# Engineering an antibody Fv against a CENP-V/GFA domain protein

The target was a CENP-V/GFA domain-containing protein from Ascomycota.

Target sequence: MRTGYCEVPHTDRGNHSVAGIVTDEFLDFSASRGNDLRQAGLTNGCKWCLCVSRWKEAFDARTGDADPKVPKVVLRATNESALKGVPIDALTKFAVDAEAPNATSSS

Starting Fv, numbered sequentially along each chain: VH: QVQLQQSAAELARPGASVKMSCKASGYTFILHDIHWIKQRPGQGLEWIGYIDPLRDKTEYNQKFRDKTTLTADKSSSTAYMQLSSLTSEDSAVYYCARFDYYYIALDYWGQGTLVTVSA VL: QAVVTQESALTTSPGETVTLTCRSSTGAVTIDNYANWVQEKPDHLFTGLIGGASNRVPGVPARFSGSLIGDKAALTITGAQTEDEAIYFCALLYDGVDVFGGGTKLTVL

In silico complex, binder last:
């Protein structure tokens, strides 16, 4: 989202609610799973509103908590609708702003 | 054990309204949308709409916008659908189904509520 | 006015591989149609099988798989079993509205 917040309109069946910072490792992994975000112009370091299932897919495939495959999360820009696909503890584990006053976990 | 338990069959007259329920159990109610689907013999399945209890929002198939009202009671984990101004075209089995955003799927379905509209 | 078309009936035998298809009147089916596959067994018993074209719902047997093949969504049953005899519906998303196909009656003899 260009607004700095994932707004997730109700017509968004993909639920693009996770504000993530993509990596080359995520882009490669997600492309191998049929989600080629490089075709949408994304490169390493881009901020993007990710489909919750694609973020969780990378999270579940991680080899540890330092695995660069899992995009870091900006909680203050993540829509609460993300909770319909992943638990808050998973998002918080990879958050760059876990102690931010406007984090979705504060709702 | 996710379950969606729907209310009993309804027999109604033309012009009346009916309100049916879908009681959810075995999961956190507000974390899944509830979709509603109509099944008539020979007409297949028609999607009616859904309710998002997390954000208190509804979406409708425009065909059903003036016919249906979707609501939810979070304290009882129950979704409701009201049909108004009934006609014989409303005679059908109505299903609620849970939507899971991880699998992007209508994963669990209720057993259906039969509505019969007769003069 | 999107129309979703499925085979009306298919017959297979135990152990055979069968593929059911789901065609869109508006063009090729893509990932953005979020194809869903559901199974209806007797007495209105509906079970979700596949979402997002290829995501198997937990608890669904591994012989069921979903894919996009040649402009269509497809449900493949690899090694069909007698209990797979059922009606299978697909649904495709168009501008926020799900549209169901007419259903395929699968007979396993």
């Amino acid at each position: 989202m260009r607004t700095g917040y994932c707004e997730v309109p109700h017509t968004d069946r993909g639920n693009h609610s996770v504000a993530g910072i993509v990596t080359d490792e995520f882009l490669d992994f997600s492309a191998s799973r049929g989600n080629d975000l490089r075709q949408a112009g994304l490169t390493n370091g881009c901020k993007w509103c990710l489909c919750v299932s694609r973020w969780k897919e990378a999270f579940d495939a991680r080899t540890g908590d330092a695995d660069p495959k899992v995009p870091k999360v900006v909680l203050r820009a993540t829509n609460e609708s993300a909770l319909k696909g992943v638990p808050i503890d998973a998002l918080t584990k990879f958050a760059v702003d876990a102690e931010a006053p406007n984090a979705t976990s504060s709702s | 054990q996710v379950q969606l338990q729907q209310s009993a069959a309804e027999l109604a007259r033309p012009g009346a309204s009916v309100k049916m329920s879908c009681k959810a159990s075995g999961y956190t109610f507000i974390l899944h949308d509830i979709h509603w689907i109509k099944q008539r013999p020979g007409q297949g399945l028609e999607w009616i709409g859904y309710i998002d209890p997390l954000r208190d929002k509804t979406e409708y198939n425009q065909k059903f916008r003036d016919k249906t009202t979707l609501t939810a009671d979070k304290s009882s984990s129950t979704a409701y659908m009201q049909l108004s101004s009934l006609t014989s075209e409303d005679s059908a089995v109505y299903y609620c189904a849970r939507f899971d955003y991880y699998y992007i799927a209508l994963d669990y379905w209720g057993q259906g509520t039969l509505v019969t509209v007769s003069a | 006015q999107a129309v979703v078309t499925q085979e009306s009936a298919l017959t297979t035998s135990p152990g055979e591989t069968v593929t059911l298809t789901c065609r869109s009147s508006t063009g090729a089916v893509t990932i953005d149609n979020y194809a869903n596959w559901v199974q209806e067994k007797p007495d209105h018993l509906f079970t979700g099988l596949i979402g997002g074209a290829s995501n198997r719902v937990p608890g669904v047997p591994a012989r069921f798989s979903g894919s996009l093949i040649g402009d269509k969504a497809a449900l493949t049953i690899t090694g069909a079993q007698t209990e797979d005899e059922a009606i299978y519906f697909c649904a495709l998303l168009y501008d926020g509205v799900d549209v169901f196909g007419g259903g395929t009656k699968l007979t396993v003899l």

All structures and binding effects described here were inferred by computation rather than measured.

## VH tyrosine 50 to valine and VL tyrosine 34 to histidine

For VH tyrosine 50 to valine with VL tyrosine 34 to histidine, predicted binding was far lower than for the starting template. VH Tyr50 had hydrogen-bonded to the backbone of target His10, while VL Tyr34 had rested against target Arg13 and Gly14. The candidate could not be placed reliably on the target, and neither replacement could be blamed alone.

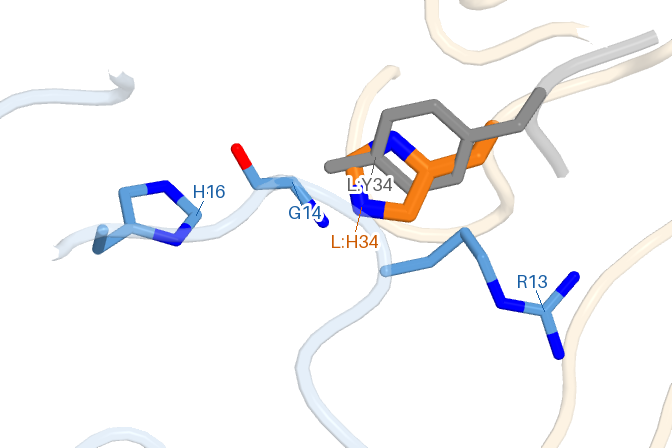
VL tyrosine 34 to histidine, with the old side chain gray, the new one orange, and target Arg13, Gly14 and His16 blue. The close-ups each come from a single predicted structure, whose polar contacts are dashed; the text follows the consensus of the predictions, so the two can differ.

## VH leucine 54 to phenylalanine

With VH leucine 54 to phenylalanine applied, modelled binding was reduced. Both side chains at this CDR-H2 position lay against target Glu80 and Lys84. VH Arg55 gained a hydrogen bond to target Ser81, but VH Leu31 lost contact with target Leu83, suggesting that the bulkier ring shifted the local fit. The template was unchanged.

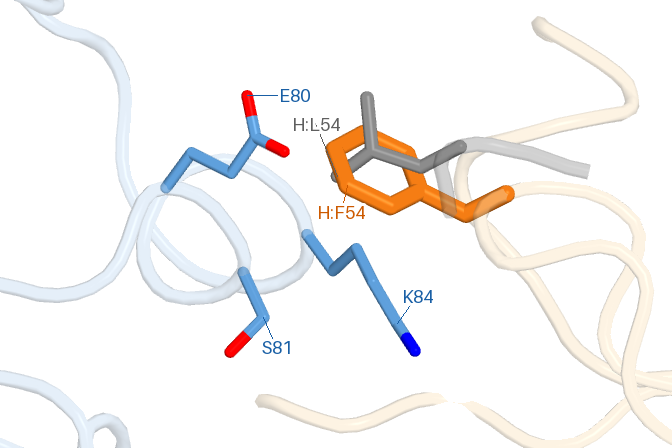
VH leucine 54 to phenylalanine, beside target Glu80, Ser81 and Lys84.

## VH leucine 106 to phenylalanine

With VH leucine 106 to phenylalanine, the binder was predicted to hold the target more firmly, and this candidate became the template. The CDR-H3 leucine had made no consistent contact, and the new ring only grazed target Arg13. VL Tyr34 gained a hydrogen bond to the backbone of target Gly14, while target His10 lost its hydrogen bond with VH Tyr50 and its packing with VH Lys57. The benefit may have been indirect, through better support for the loops around Arg13.

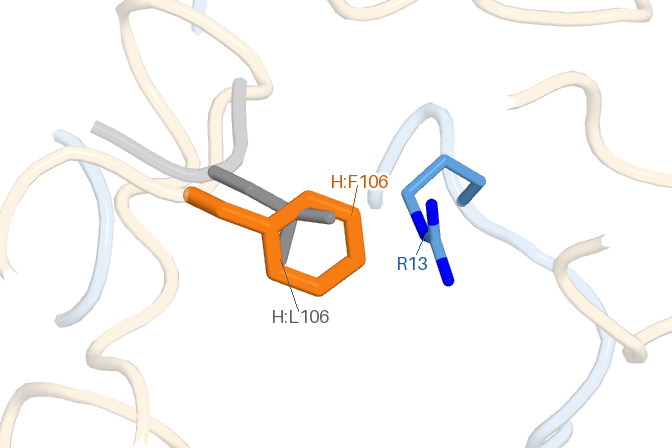
VH leucine 106 to phenylalanine, near target Arg13.

## VH tyrosine 101 to leucine

For VH tyrosine 101 to leucine, computed binding was far lower, and the template was kept. This CDR-H3 tyrosine had lain against both target Asn15 and Lys84. No dependable complex emerged, but a shorter, branched side chain plausibly could not span the two.

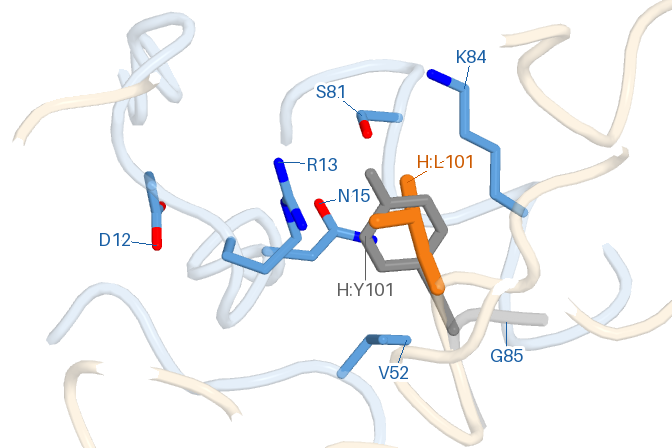
VH tyrosine 101 to leucine, among target residues including Arg13, Asn15 and Lys84.

## VH arginine 55 to leucine and VL leucine 93 to aspartate

With VH arginine 55 to leucine and VL leucine 93 to aspartate applied, expected binding was reduced. VH Arg55 had hydrogen-bonded to the backbone of target Val8 and packed against target Glu80, although it sat near the like charge of target Lys84. Leucine merely brushed Glu80.

In CDR-L3, Asp93 kept the contact with target Arg13 and added a salt bridge. Among other shifts, VH Ile104 moved from target Arg13 to Ser53, and VL Tyr34 lost its hydrogen bond. The new charge pair was not enough to carry the combination, which was dropped.

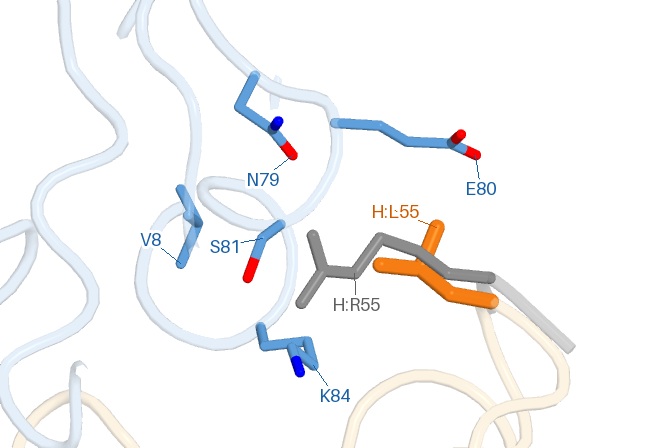
VH arginine 55 to leucine, near target Val8, Glu80 and Lys84.

## VL aspartate 98 to glycine

With VL aspartate 98 to glycine, the binder was predicted to hold the target far less firmly. This CDR-L3 carboxylate had formed a salt bridge with target Arg13. The candidate had no trustworthy bound structure, probably because glycine left the arginine without its countercharge. Asp98 was retained.

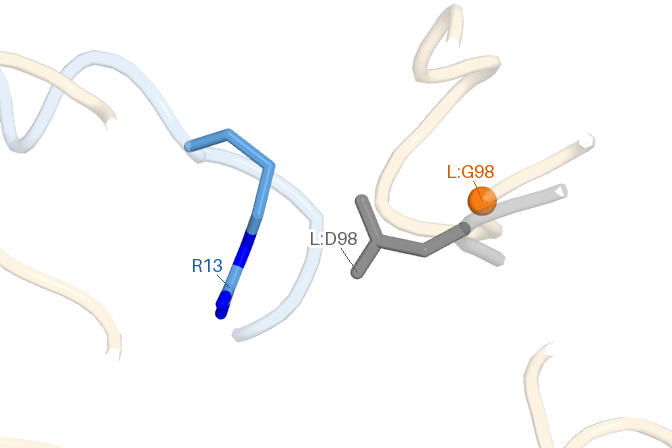
VL aspartate 98 to glycine, beside target Arg13.

## VH tyrosine 101 to phenylalanine and tyrosine 102 to tryptophan

For VH tyrosine 101 to phenylalanine with VH tyrosine 102 to tryptophan, modelled binding was far lower, so both tyrosines stayed. Tyr102 had rested on the target helix at Ser53 and Lys56 and hydrogen-bonded to Asp60, while Tyr101 had bridged target Asn15 and Lys84. The candidate's placement was uncertain, and either missing hydroxyl or the bulk of tryptophan could have been responsible.

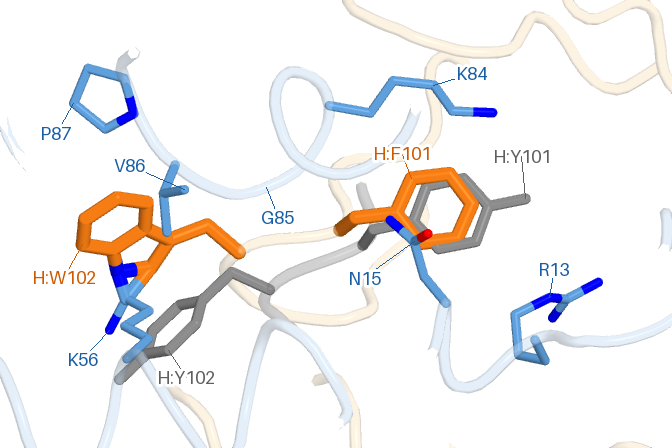
VH tyrosine 101 to phenylalanine and tyrosine 102 to tryptophan, near target Asn15, Lys56 and Lys84.

## VH phenylalanine 99 to leucine and VL aspartate 95 to glycine

With VH phenylalanine 99 to leucine and VL aspartate 95 to glycine applied, predicted binding was roughly maintained. Leucine met target Arg13 as phenylalanine had, and VL position 95 still only skimmed target Thr11. Neither the ring nor the carboxylate seemed essential, but the pair was not adopted.

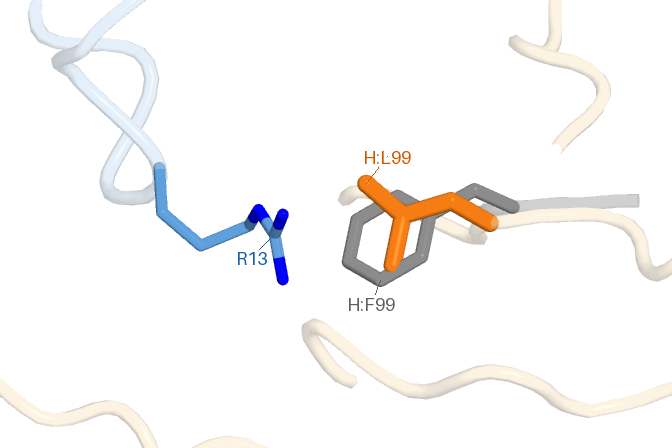
VH phenylalanine 99 to leucine, beside target Arg13.

## VH aspartate 52 to glycine

With VH aspartate 52 to glycine, the computed hold on the target was far weaker. Asp52 in CDR-H2 had been one of two carboxylates paired with target Lys84. No reliable complex was found without it, suggesting that VH Asp33 alone was insufficient. The template stood.

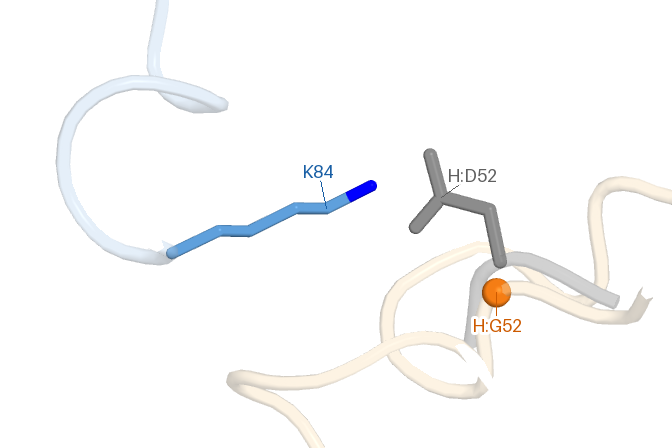
VH aspartate 52 to glycine, beside target Lys84.

## VH aspartate 33 to glutamate

For VH aspartate 33 to glutamate, expected binding was far lower, and the candidate was discarded. Asp33 in CDR-H1 had supplied the other salt bridge to target Lys84. Glutamate preserved the charge but gave no convincing bound arrangement. Its extra methylene may have pushed the carboxylate out of position.

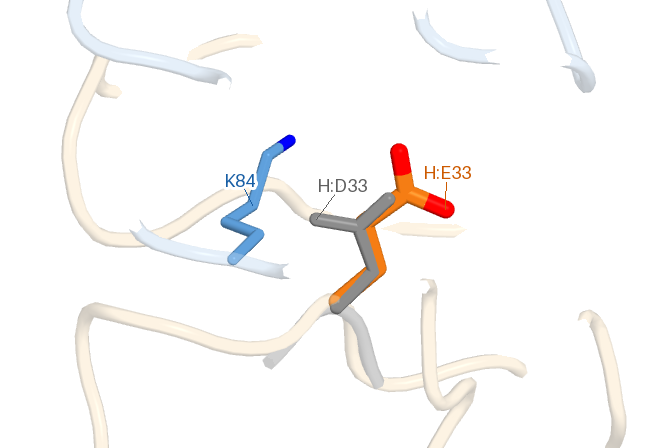
VH aspartate 33 to glutamate, overlaid on the template's pose beside target Lys84.

## VL alanine 53 to threonine and leucine 93 to asparagine

With VL alanine 53 to threonine and VL leucine 93 to asparagine applied, modelled binding was enhanced, and both entered the template. Position 53 in CDR-L2 made no lasting contact before or after, while Asn93 lay against target Arg13 as leucine had. VH Tyr101 now reached Arg13 too, and target Ser53 gained packing from VH Ile104 and a hydrogen bond with the backbone of VH Tyr102. A polar amide may have suited the arginine better, although the two replacements were never separated.

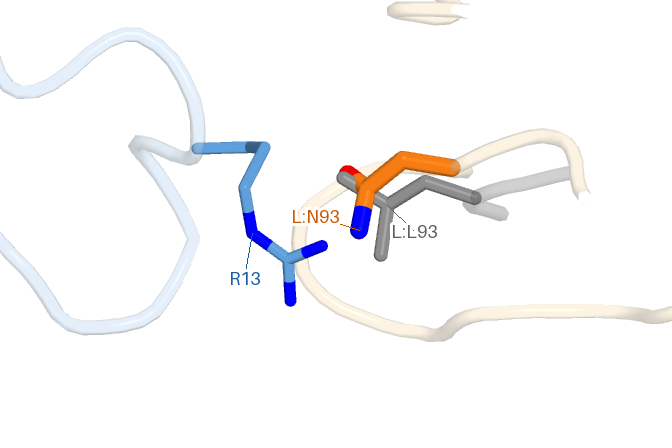
VL leucine 93 to asparagine, beside target Arg13.

## VL aspartate 95 to asparagine

With VL aspartate 95 to asparagine, the binder was predicted to hold the target about as firmly. Asp95 now rested against target Thr11, and the similarly shaped amide did likewise, so charge appeared unimportant there. The template kept aspartate.

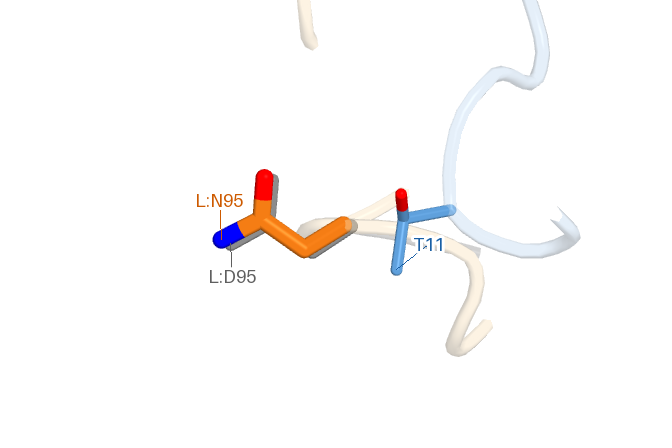
VL aspartate 95 to asparagine, beside target Thr11.

## VH tyrosine 50 to threonine and VL asparagine 93 to glycine

For VH tyrosine 50 to threonine with VL asparagine 93 to glycine, computed binding was far lower. The first gave up a faint contact with target His10, and the second gave up packing against target Arg13. VL Gly96 gained a backbone hydrogen bond to Arg13, but VH Tyr102 lost its bond to target Ser53 and VL Asp95 its packing on target Thr11. The smaller residues may have left the loops poorly supported, and neither was kept.

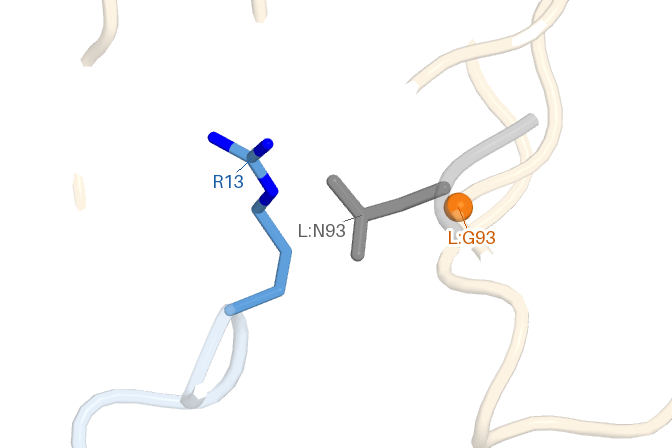
VL asparagine 93 to glycine, near target Arg13.

## VL tyrosine 34 to arginine

With VL tyrosine 34 to arginine applied, predicted binding was greatly reduced. The CDR-L1 ring had covered target Arg13 and Gly14. The new contacts could not be established, but losing that ring and putting a positive charge beside Arg13 were both plausible costs. Tyr34 remained.

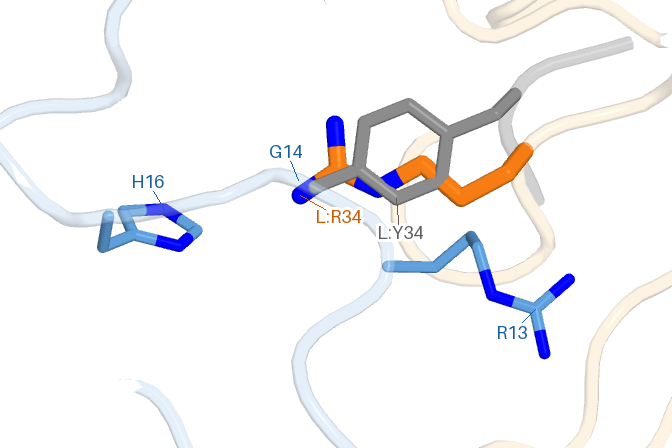
VL tyrosine 34 to arginine, near target Arg13, Gly14 and His16.

## VL glycine 96 to leucine

With VL glycine 96 to leucine, the binder was expected to hold the target far less firmly, so glycine stayed. It had lightly touched target His10, Thr11 and Arg13. Leucine packed against His10 and Thr11, and VH Tyr50 regained its hydrogen bond, while VL Asp95 lost its packing on Thr11. These contacts did not explain so large a decline; perhaps CDR-L3 needed the backbone freedom of glycine.

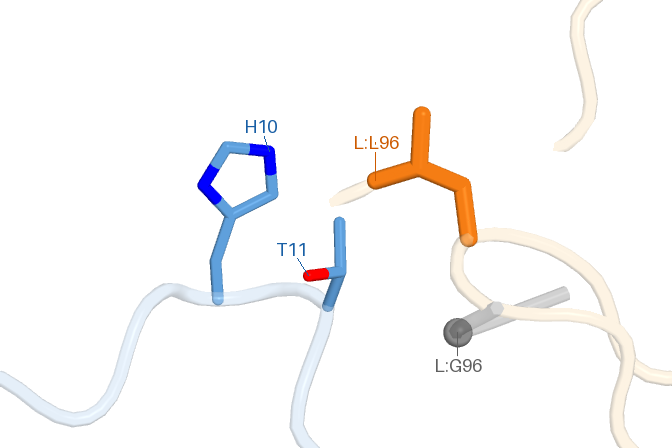
VL glycine 96 to leucine, beside target His10 and Thr11.

## VH aspartate 33 to asparagine and VL asparagine 93 to glycine

For VH aspartate 33 to asparagine with VL asparagine 93 to glycine, modelled binding was far lower, and the template was unchanged. The pair removed a charge facing target Lys84 and a side chain touching target Arg13, leaving no well-defined complex. Because VL Gly93 had appeared in another much poorer candidate, the loss could not be assigned to the charge alone.

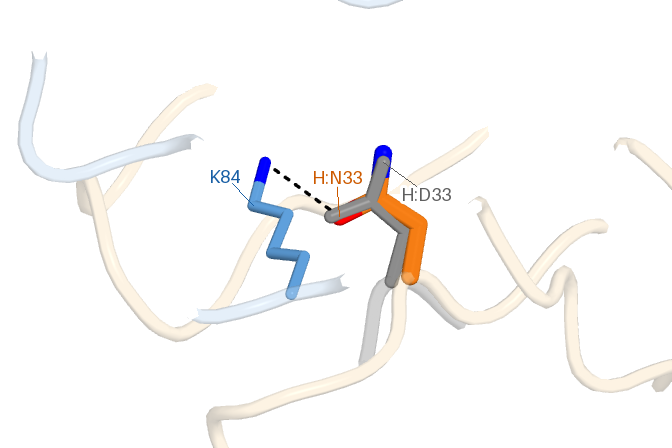
VH aspartate 33 to asparagine, beside target Lys84.

## VL aspartate 95 to asparagine and valine 97 to tyrosine

With VL aspartate 95 to asparagine and VL valine 97 to tyrosine applied, computed binding was approximately maintained. Asn95 again preserved the contact with target Thr11. Val97 had made no regular contact, whereas tyrosine packed against target His10 and hydrogen-bonded to it. Loss of the VH Tyr102 backbone bond to target Ser53 may have offset this, and the pair was not carried forward.

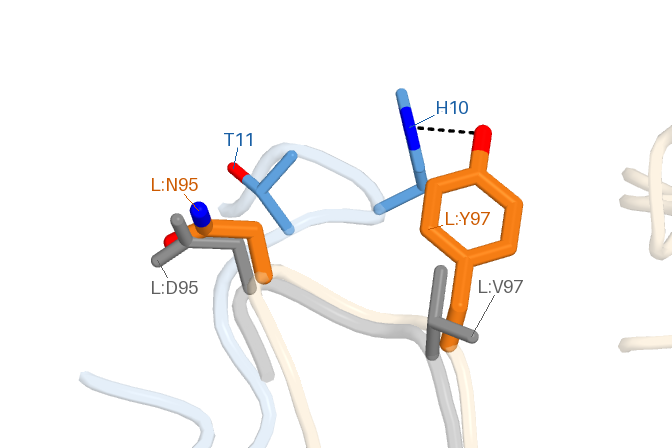
VL aspartate 95 to asparagine and valine 97 to tyrosine, beside target His10 and Thr11.

## The resulting design and the target's preferences

The best design combined VH leucine 106 to phenylalanine, VL alanine 53 to threonine and VL leucine 93 to asparagine. Its predicted binding was far better than that of the starting Fv, and its interface was modelled with moderate confidence.

Final sequence: VH: QVQLQQSAAELARPGASVKMSCKASGYTFILHDIHWIKQRPGQGLEWIGYIDPLRDKTEYNQKFRDKTTLTADKSSSTAYMQLSSLTSEDSAVYYCARFDYYYIAFDYWGQGTLVTVSA VL: QAVVTQESALTTSPGETVTLTCRSSTGAVTIDNYANWVQEKPDHLFTGLIGGTSNRVPGVPARFSGSLIGDKAALTITGAQTEDEAIYFCALNYDGVDVFGGGTKLTVL

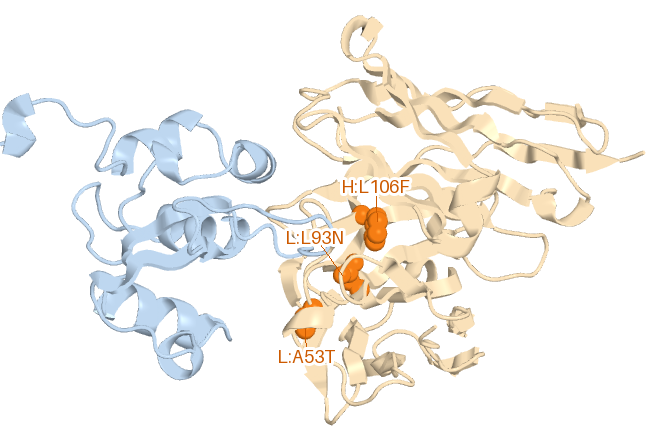
The whole final complex, with the target pale blue, the binder pale orange, and side chains that differ from the start as orange spheres.

The predictions favored a binder organized around two positive target residues. At Lys84 they favored short carboxylates, VH Asp33 and Asp52, with VH Leu54 and Tyr101 alongside. At Arg13 they favored the countercharge of VL Asp98, the ring of VL Tyr34 and nearby VH Phe106, with VL Asn93 preferred in combination with VL Thr53. VH Tyr102 supplied packing and hydrogen bonds along the target helix from Ser53 to Asp60.

VH position 99 and VL positions 95 and 97 tolerated the replacements tried. The predictions argued against removing the salt-bridging aspartates, lengthening VH Asp33, exchanging the tyrosines around Arg13 and Lys84, or adding bulk at VH position 54 or VL position 96. They favored preserving the fit around those two charges over simply adding contacts.